# Nanobody mutations against a FeoC domain protein from Ignatzschineria

The target, an HTH-type FeoC domain-containing transcriptional regulator from Ignatzschineria (possibly one domain of it): MILIKLKAYVDREKEVPLGRLAHHFQMPEDLIANMMEHWVQKGLIQKQTSQCGQLDASLCGGCTSNCHTMAAPKATQTTVIYQAVEK

The starting nanobody: QVQLVESGGGLVQAGGSLRLSCTASGRTSSIYFSAWFRQAPGKERDRVSAILIDYGITWYHDSVKGRFTISRDNAKNTVYLQMNSLKPEDTAVYYCAAHTDPDSDNPWDFDYWGQGTQVTVSS

Backbone model:
Amino acid sequence: MILIKLKAYVDREKEVPLGRLAHHFQMPEDLIANMMEHWVQKGLIQKQTSQCGQLDASLCGGCTSNCHTMAAPKATQTTVIYQAVEK
Amino acid sequence: QVQLVESGGGLVQAGGSLRLSCTASGRTSSIYFSAWFRQAPGKERDRVSAILIDYGITWYHDSVKGRFTISRDNAKNTVYLQMNSLKPEDTAVYYCAAHTDPDSDNPWDFDYWGQGTQVTVSS
Repeated sequence: MILIKLKAYVDREKEVPLGRLAHHFQMPEDLIANMMEHWVQKGLIQKQTSQCGQLDASLCGGCTSNCHTMAAPKATQTTVIYQAVEK
Repeated sequence: QVQLVESGGGLVQAGGSLRLSCTASGRTSSIYFSAWFRQAPGKERDRVSAILIDYGITWYHDSVKGRFTISRDNAKNTVYLQMNSLKPEDTAVYYCAAHTDPDSDNPWDFDYWGQGTQVTVSS
């Protein structure tokens, strides 16, 4: 069953981006994400979401005259990563 | 063996609604994943929506999100597609499909297909 196969794949690979799951199983990313929430809510797989770090301007050190927050934000890469739960 | 029969298609004006039904018969307890597809003339068959039967987990193509709703009634062995806010580009033959092979690595490789029901949305 697909839910069991998804969990087994993540457990074997340890850390799998959503896109790799979608390509491996030949399914849309949002369907995969909906099915993976089943395991995340049970605490059997961990979910991480990463974006470009431009959402936290405090990492630029505040008011230095040369904090270039003007770099073109490629606010395009929201990456979801699923990780096996250890032991 | 599983047989699928679609119903509920027809002609509707833009902005209108239709509800499609897909009723399964035969070994229906083996169905774990069902989907709706559509095919407009001269176009490839497109995925519309899907449901993982026992868990109620759903999926929608971006072009129909917020307008279409897939649901099921296990007592009647029927999967529904509620189509709201219909647009002329939704005009197509709609097919339901069912997947019964639990060992398949690709659940989109559907075993069983209905014959289709025509949906026509006039502007």

The site on the target was largely helical, with a hydrophobic patch formed by Met1, Ile2, Leu3, Met27, Pro28, Leu31 and Met35, and polar groups supplied by Lys5, Asp30, Asn34 and His38. All three CDR loops of the nanobody reached it. Residues are numbered sequentially along each chain, not by an antibody scheme. All structures, and all gains or losses in binding, were computed rather than measured.

Step 1. The CDR3 pair D103M/W108I was predicted to diminish binding relative to the starting design, which remained the baseline. Binder Trp108 had rested against target Met27, Pro28 and Leu31, while the backbone of binder Asp103 hydrogen-bonded to target Lys5. The mutant could not be placed reliably on the target. Isoleucine may have been too small to replace the indole, but the two effects were not separated.

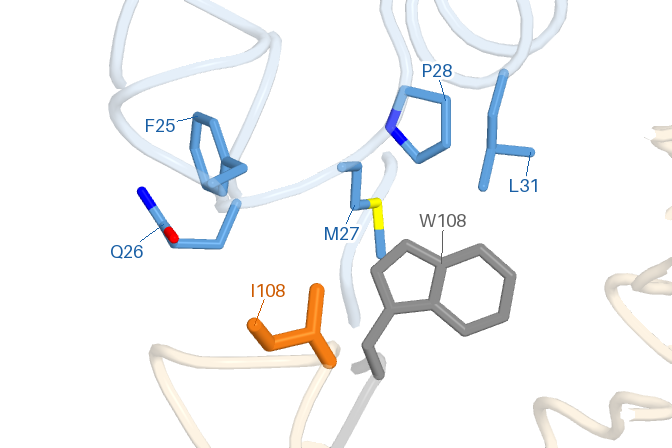
W108I is shown near target Met27, Pro28 and Leu31, with the old side chain gray, the new one orange and target residues blue. Each close-up shows one of several predicted models, with close polar atoms joined by dashes; the text counts only contacts that most of the models share.

Step 2. With W59L/N106S, predicted affinity was far lower, and the pair was dropped. Trp59 in CDR2 had covered target Pro28, Asp30 and Leu31 and hydrogen-bonded to that aspartate, whereas binder Asn106 had no consistent contact. No trustworthy model of the complex emerged. Losing the tryptophan seemed the likelier cause, since leucine offers less surface and no side-chain hydrogen bond.

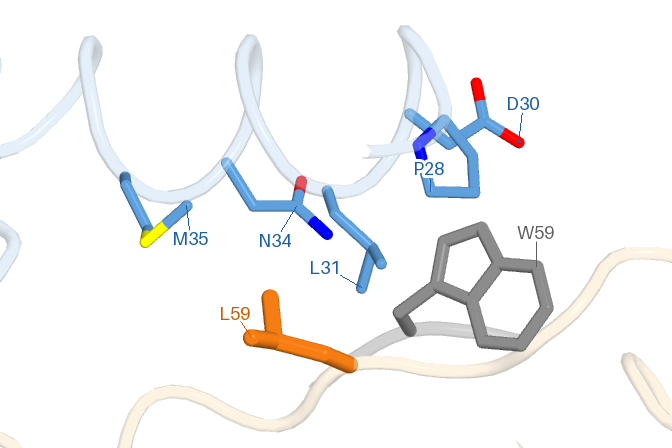
W59L is shown with target Pro28, Asp30, Leu31, Asn34 and Met35.

Step 3. S34M was predicted to boost binding and entered the baseline. Neither serine nor methionine at this CDR1 position touched the target consistently, so the contacts did not explain the gain. The longer, hydrophobic side chain might have filled space within the nanobody and supported its loops.

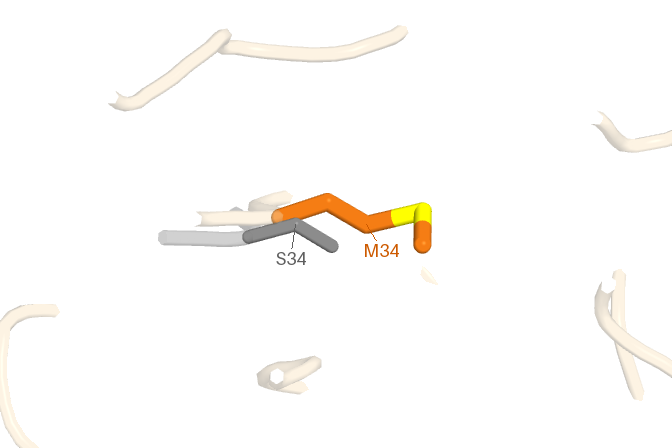
S34M is shown with no target residue close enough to draw.

Step 4. The L52I variant was expected to be a weaker binder and was set aside. Leu52 in CDR2 had leaned on target Leu3. Isoleucine kept that contact and added target Met35, while binder Ile57 also reached target Leu3. The added contacts did not account for the loss; branching nearer the backbone may have fitted this spot less comfortably.

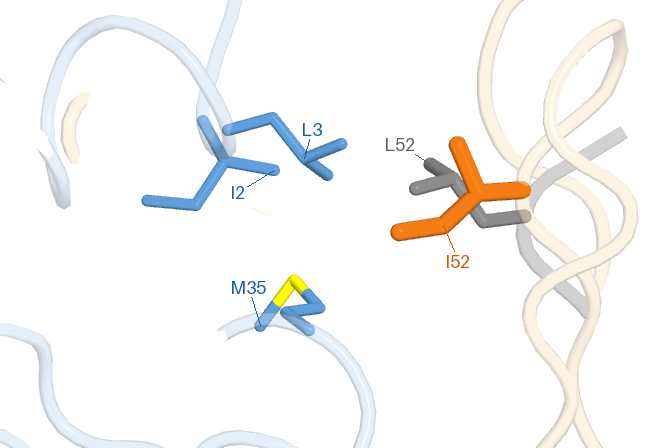
L52I appears beside target Ile2, Leu3 and Met35.

Step 5. P102K/D109N, both in CDR3, was predicted to be helpful and joined S34M in the baseline. Binder Lys102 kept the backbone-to-backbone hydrogen bond with target Met1, though not proline's packing against it. Binder residue 109 had no lasting contact in either form. Elsewhere, binder Phe33 and Ile57 gained contact with target Leu31 and Leu3, respectively. This suggested that the loops had settled differently, but neither mutation could be credited alone.

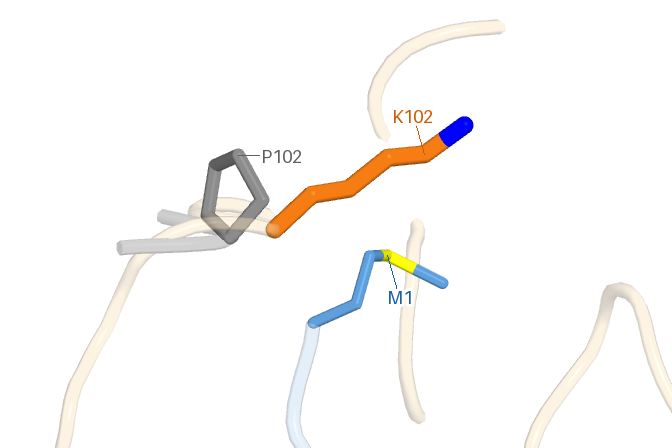
P102K is shown next to target Met1.

Step 6. N106Y left predicted affinity about the same and was not adopted. Asn106 in CDR3 had made no regular contact, whereas tyrosine reached target Phe25 and Gln26. Extra packing at this edge of the site apparently added little.

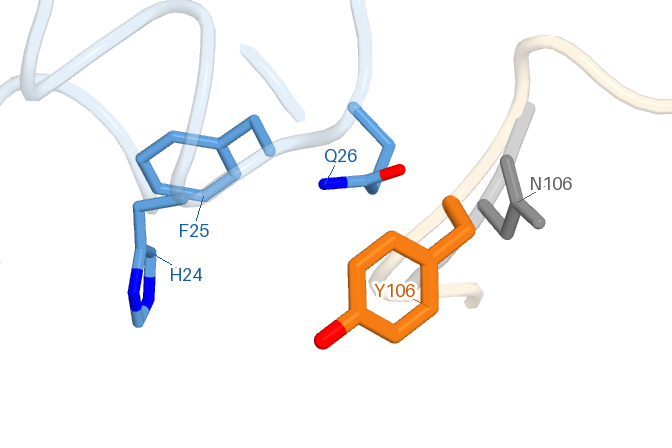
N106Y is drawn with target His24, Phe25 and Gln26.

Step 7. Y32I was predicted to be harmless but no improvement, so the baseline stood. Tyr32 in CDR1 had lain against target Met1 and Ile2 and hydrogen-bonded to the latter's backbone. Isoleucine only grazed target Met1, and binder Ile57 lost contact with target Leu3. The tyrosine's interactions therefore seemed to bring little net benefit.

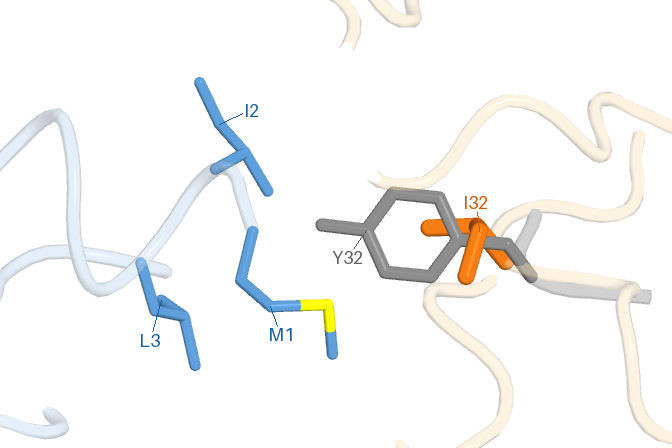
Y32I appears with target Met1, Ile2 and Leu3.

Step 8. Predicted affinity was lower with F33L, which was discarded. Phe33 in CDR1 had touched target Leu31, but leucine found no stable partner, and binder Leu52 shifted from target Leu3 to Met35. The smaller side chain probably lacked the ring's reach into the hydrophobic patch.

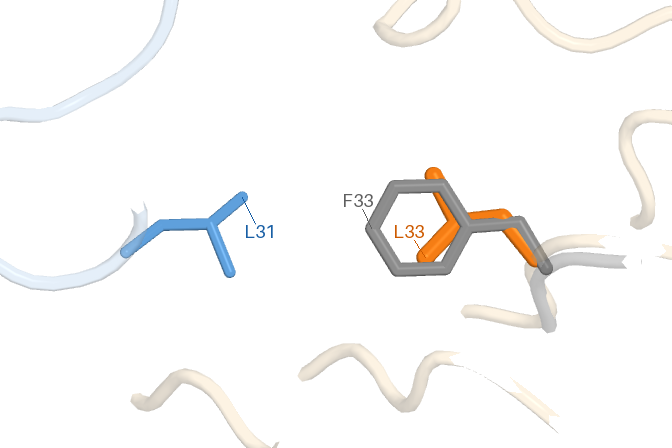
F33L is shown with target Leu31.

Step 9. I57R/D105E was predicted to be very harmful and was not kept. Ile57 in CDR2 had nestled against target Leu3, Asn34 and Met35, and Asp105 in CDR3 had formed a salt bridge with target Lys5. The mutant's position on the target was too uncertain to assign contacts. Arginine brought a charge to a mostly nonpolar spot and was the more obvious suspect, although glutamate's extra length could also have disturbed the salt bridge.

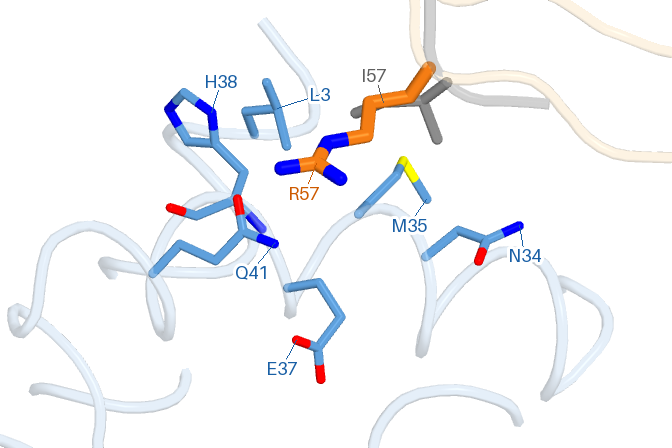
I57R is drawn with target Leu3, Asn34, Met35, Glu37, His38 and Gln41.

Step 10. The M34S/N106Y variant was expected to be a weaker binder, and the baseline stayed. Binder Tyr106 touched target Gln26, while binder residue 34 still had no regular contact. Binder Tyr32 lost its hydrogen bond to target Ile2, and binder Ile57 parted from target Leu3. Because N106Y alone had been neutral, the return to serine was the probable cause, in keeping with an indirect supporting role for the methionine.

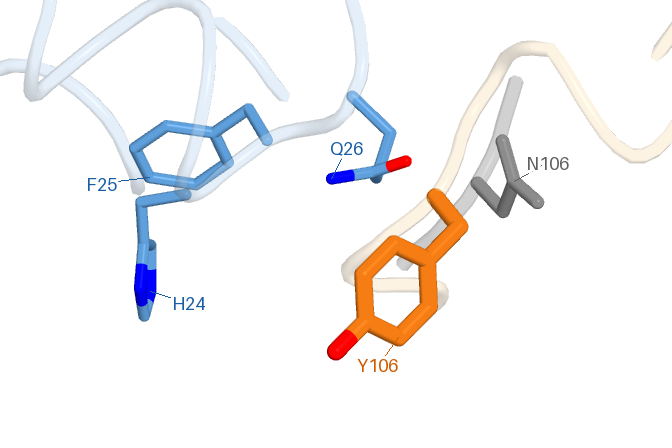
N106Y, one mutation of the pair, appears near target His24, Phe25 and Gln26.

Step 11. W59V was predicted to diminish binding sharply and was rejected. Binder Trp59 had packed against target Pro28 and Leu31 while hydrogen-bonding to target Asp30; with valine, no dependable binding arrangement was found. This single mutation supported the reading of step 2. The position appeared to need the indole's broad face, its hydrogen-bond donor or both, and valine and leucine offered neither.

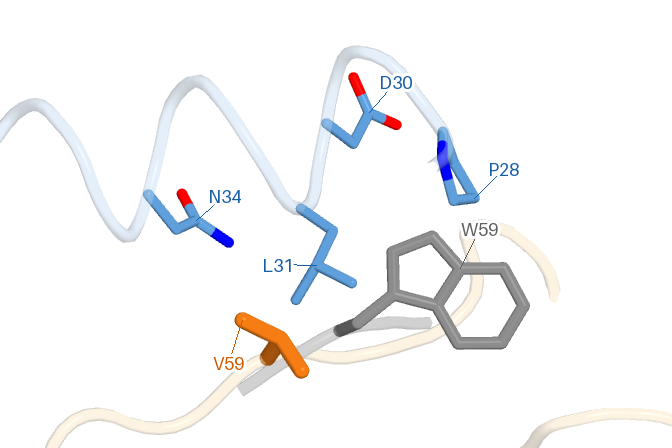
W59V is shown beside target Pro28, Asp30, Leu31 and Asn34.

Step 12. For L52F/P107V, predicted affinity was much lower, and neither mutation was retained. Binder Leu52 had contacted target Ile2 and Leu3, but phenylalanine held neither. Val107 in CDR3 preserved proline's contacts with target Ile2 and Met27. Binder Tyr32 lost its hydrogen bond to target Ile2, while binder Tyr55 and Trp108 lost target Met1 and Met27, respectively. An oversized ring, a loop loosened by removing proline, or both could have spread the disruption.

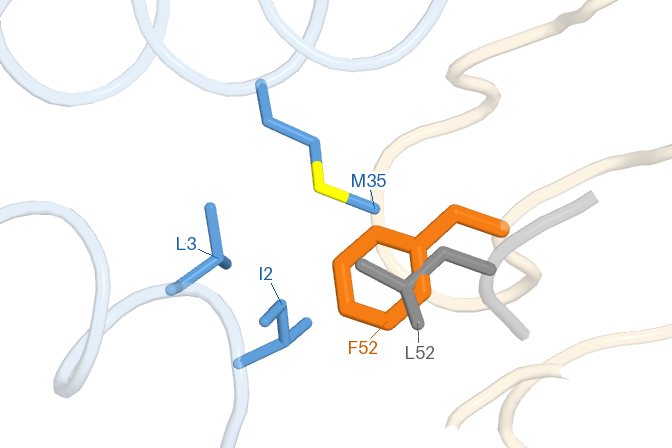
L52F is drawn with target Ile2, Leu3 and Met35.

Step 13. Y55L was predicted to be neutral for binding and was not carried forward. Tyr55 in CDR2 had touched target Met1, Leu3 and His38, and leucine kept the last two. A medium-sized hydrophobic side chain seemed sufficient here.

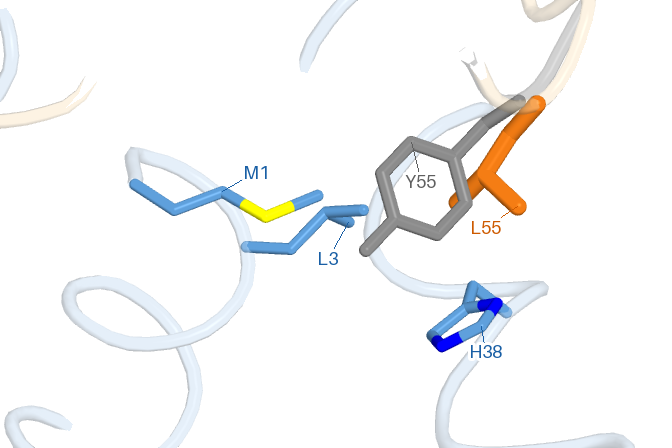
Y55L appears alongside target Met1, Leu3 and His38.

Step 14. F33W was predicted to be harmful, so the baseline kept Phe33. Tryptophan maintained the contact with target Leu31 and added target Met35, which by itself did not explain the loss. Together with F33L, this suggested a space sized for phenylalanine, with leucine too small and tryptophan too bulky.

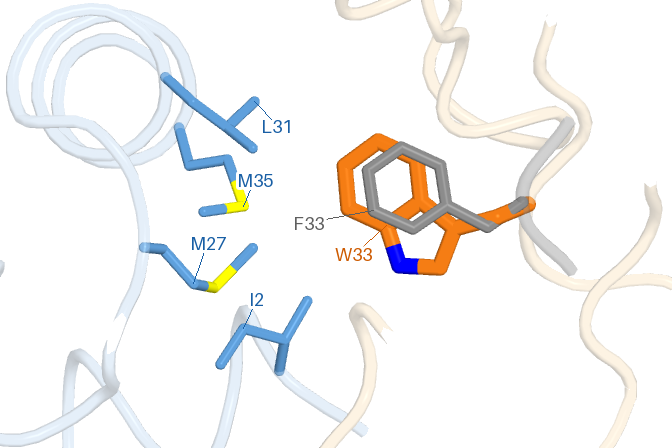
F33W is shown with target Ile2, Met27, Leu31 and Met35.

Step 15. Y32E was predicted to boost binding greatly and was added to the baseline. Like tyrosine, binder Glu32 packed against target Ile2 and hydrogen-bonded to its backbone, though it gave up target Met1. Binder Phe33 gained target Met27, and binder Leu52 gained target Met35. A carboxylate plausibly suited the exposed backbone NH groups and partial positive charge at the start of the target's first helix. Uncharged tyrosine and isoleucine, which had performed alike, both lacked that advantage.

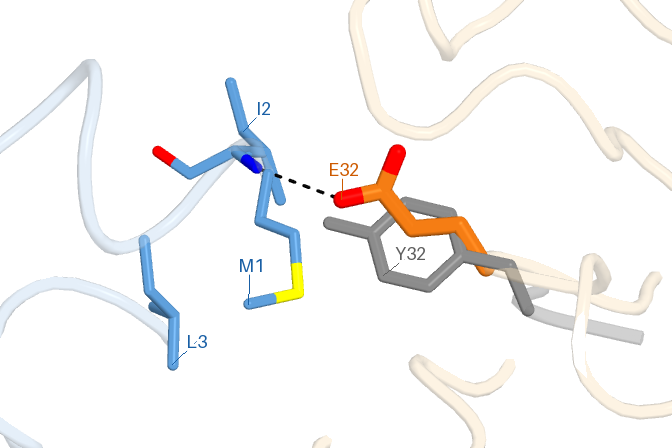
Y32E is drawn beside target Met1, Ile2 and Leu3.

Step 16. The I57L variant was expected to be a much weaker binder and was dropped. Binder Ile57 had contacted target Leu3, Asn34 and Met35, and leucine lost the asparagine. As the two side chains are hydrophobic isomers, the size of the effect pointed to a close dependence on shape.

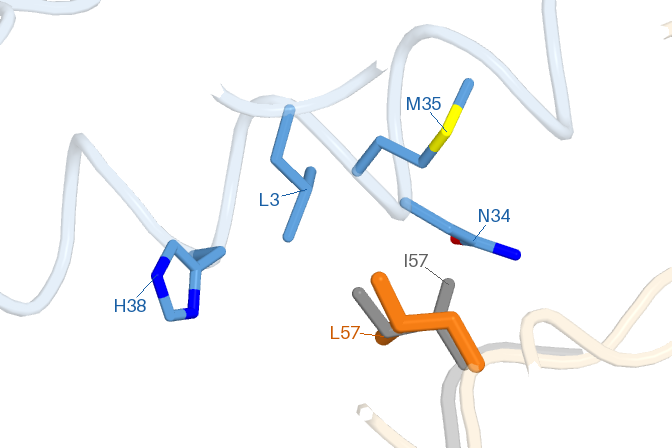
I57L appears with target Leu3, Asn34, Met35 and His38.

Step 17. W108F lowered predicted affinity, and the baseline kept tryptophan. Binder Phe108 still met target Met27, Pro28 and Leu31, but binder Phe33 lost target Met27. The smaller ring probably covered the patch less fully, an interpretation that also fitted the isoleucine in step 1.

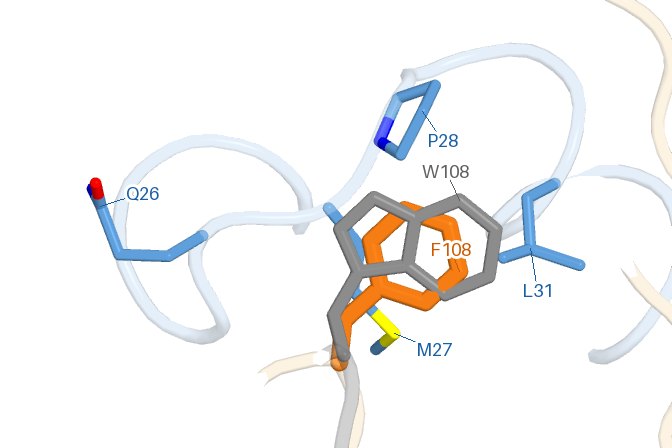
W108F is shown near target Gln26, Met27, Pro28 and Leu31.

The best design overall carried Y32E/S34M/P102K/D109N. Its interface was modelled with confidence, and its predicted affinity was far higher than that of the starting nanobody.

Its sequence: QVQLVESGGGLVQAGGSLRLSCTASGRTSSIEFMAWFRQAPGKERDRVSAILIDYGITWYHDSVKGRFTISRDNAKNTVYLQMNSLKPEDTAVYYCAAHTDKDSDNPWNFDYWGQGTQVTVSS

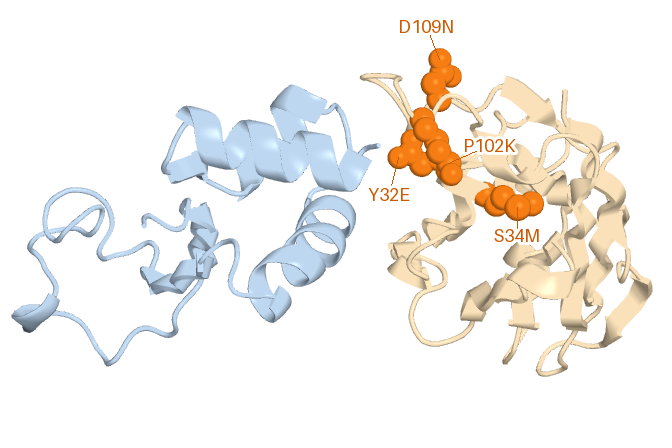
The whole final complex is shown with the target pale blue, the binder pale orange and the side chains of Y32E/S34M/P102K/D109N as orange spheres.

Against this target, the predictions favored closely fitted hydrophobic side chains. Binder Trp59 and Trp108 supplied large rings over target Pro28 and Leu31, with the former also hydrogen-bonding to target Asp30. Binder Phe33 offered the preferred size for target Met27 and Leu31, and binder Leu52 and Ile57 the preferred branching for target Leu3 and Met35. Shrinking either tryptophan, resizing the phenylalanine or exchanging leucine and isoleucine at these positions were changes to avoid, even when contacts were added.

Around that core, the predictions favored glutamate at binder position 32, facing the backbone of target Ile2, with indirect help from binder Met34 and the Lys102/Asn109 pair. The best design also retained salt bridges from binder Lys65 to target Asp30 and from binder Asp105 to target Lys5, although neither was tested alone. Binder positions 55 and 106 were more forgiving, accepting leucine and tyrosine, respectively, with little change in predicted affinity.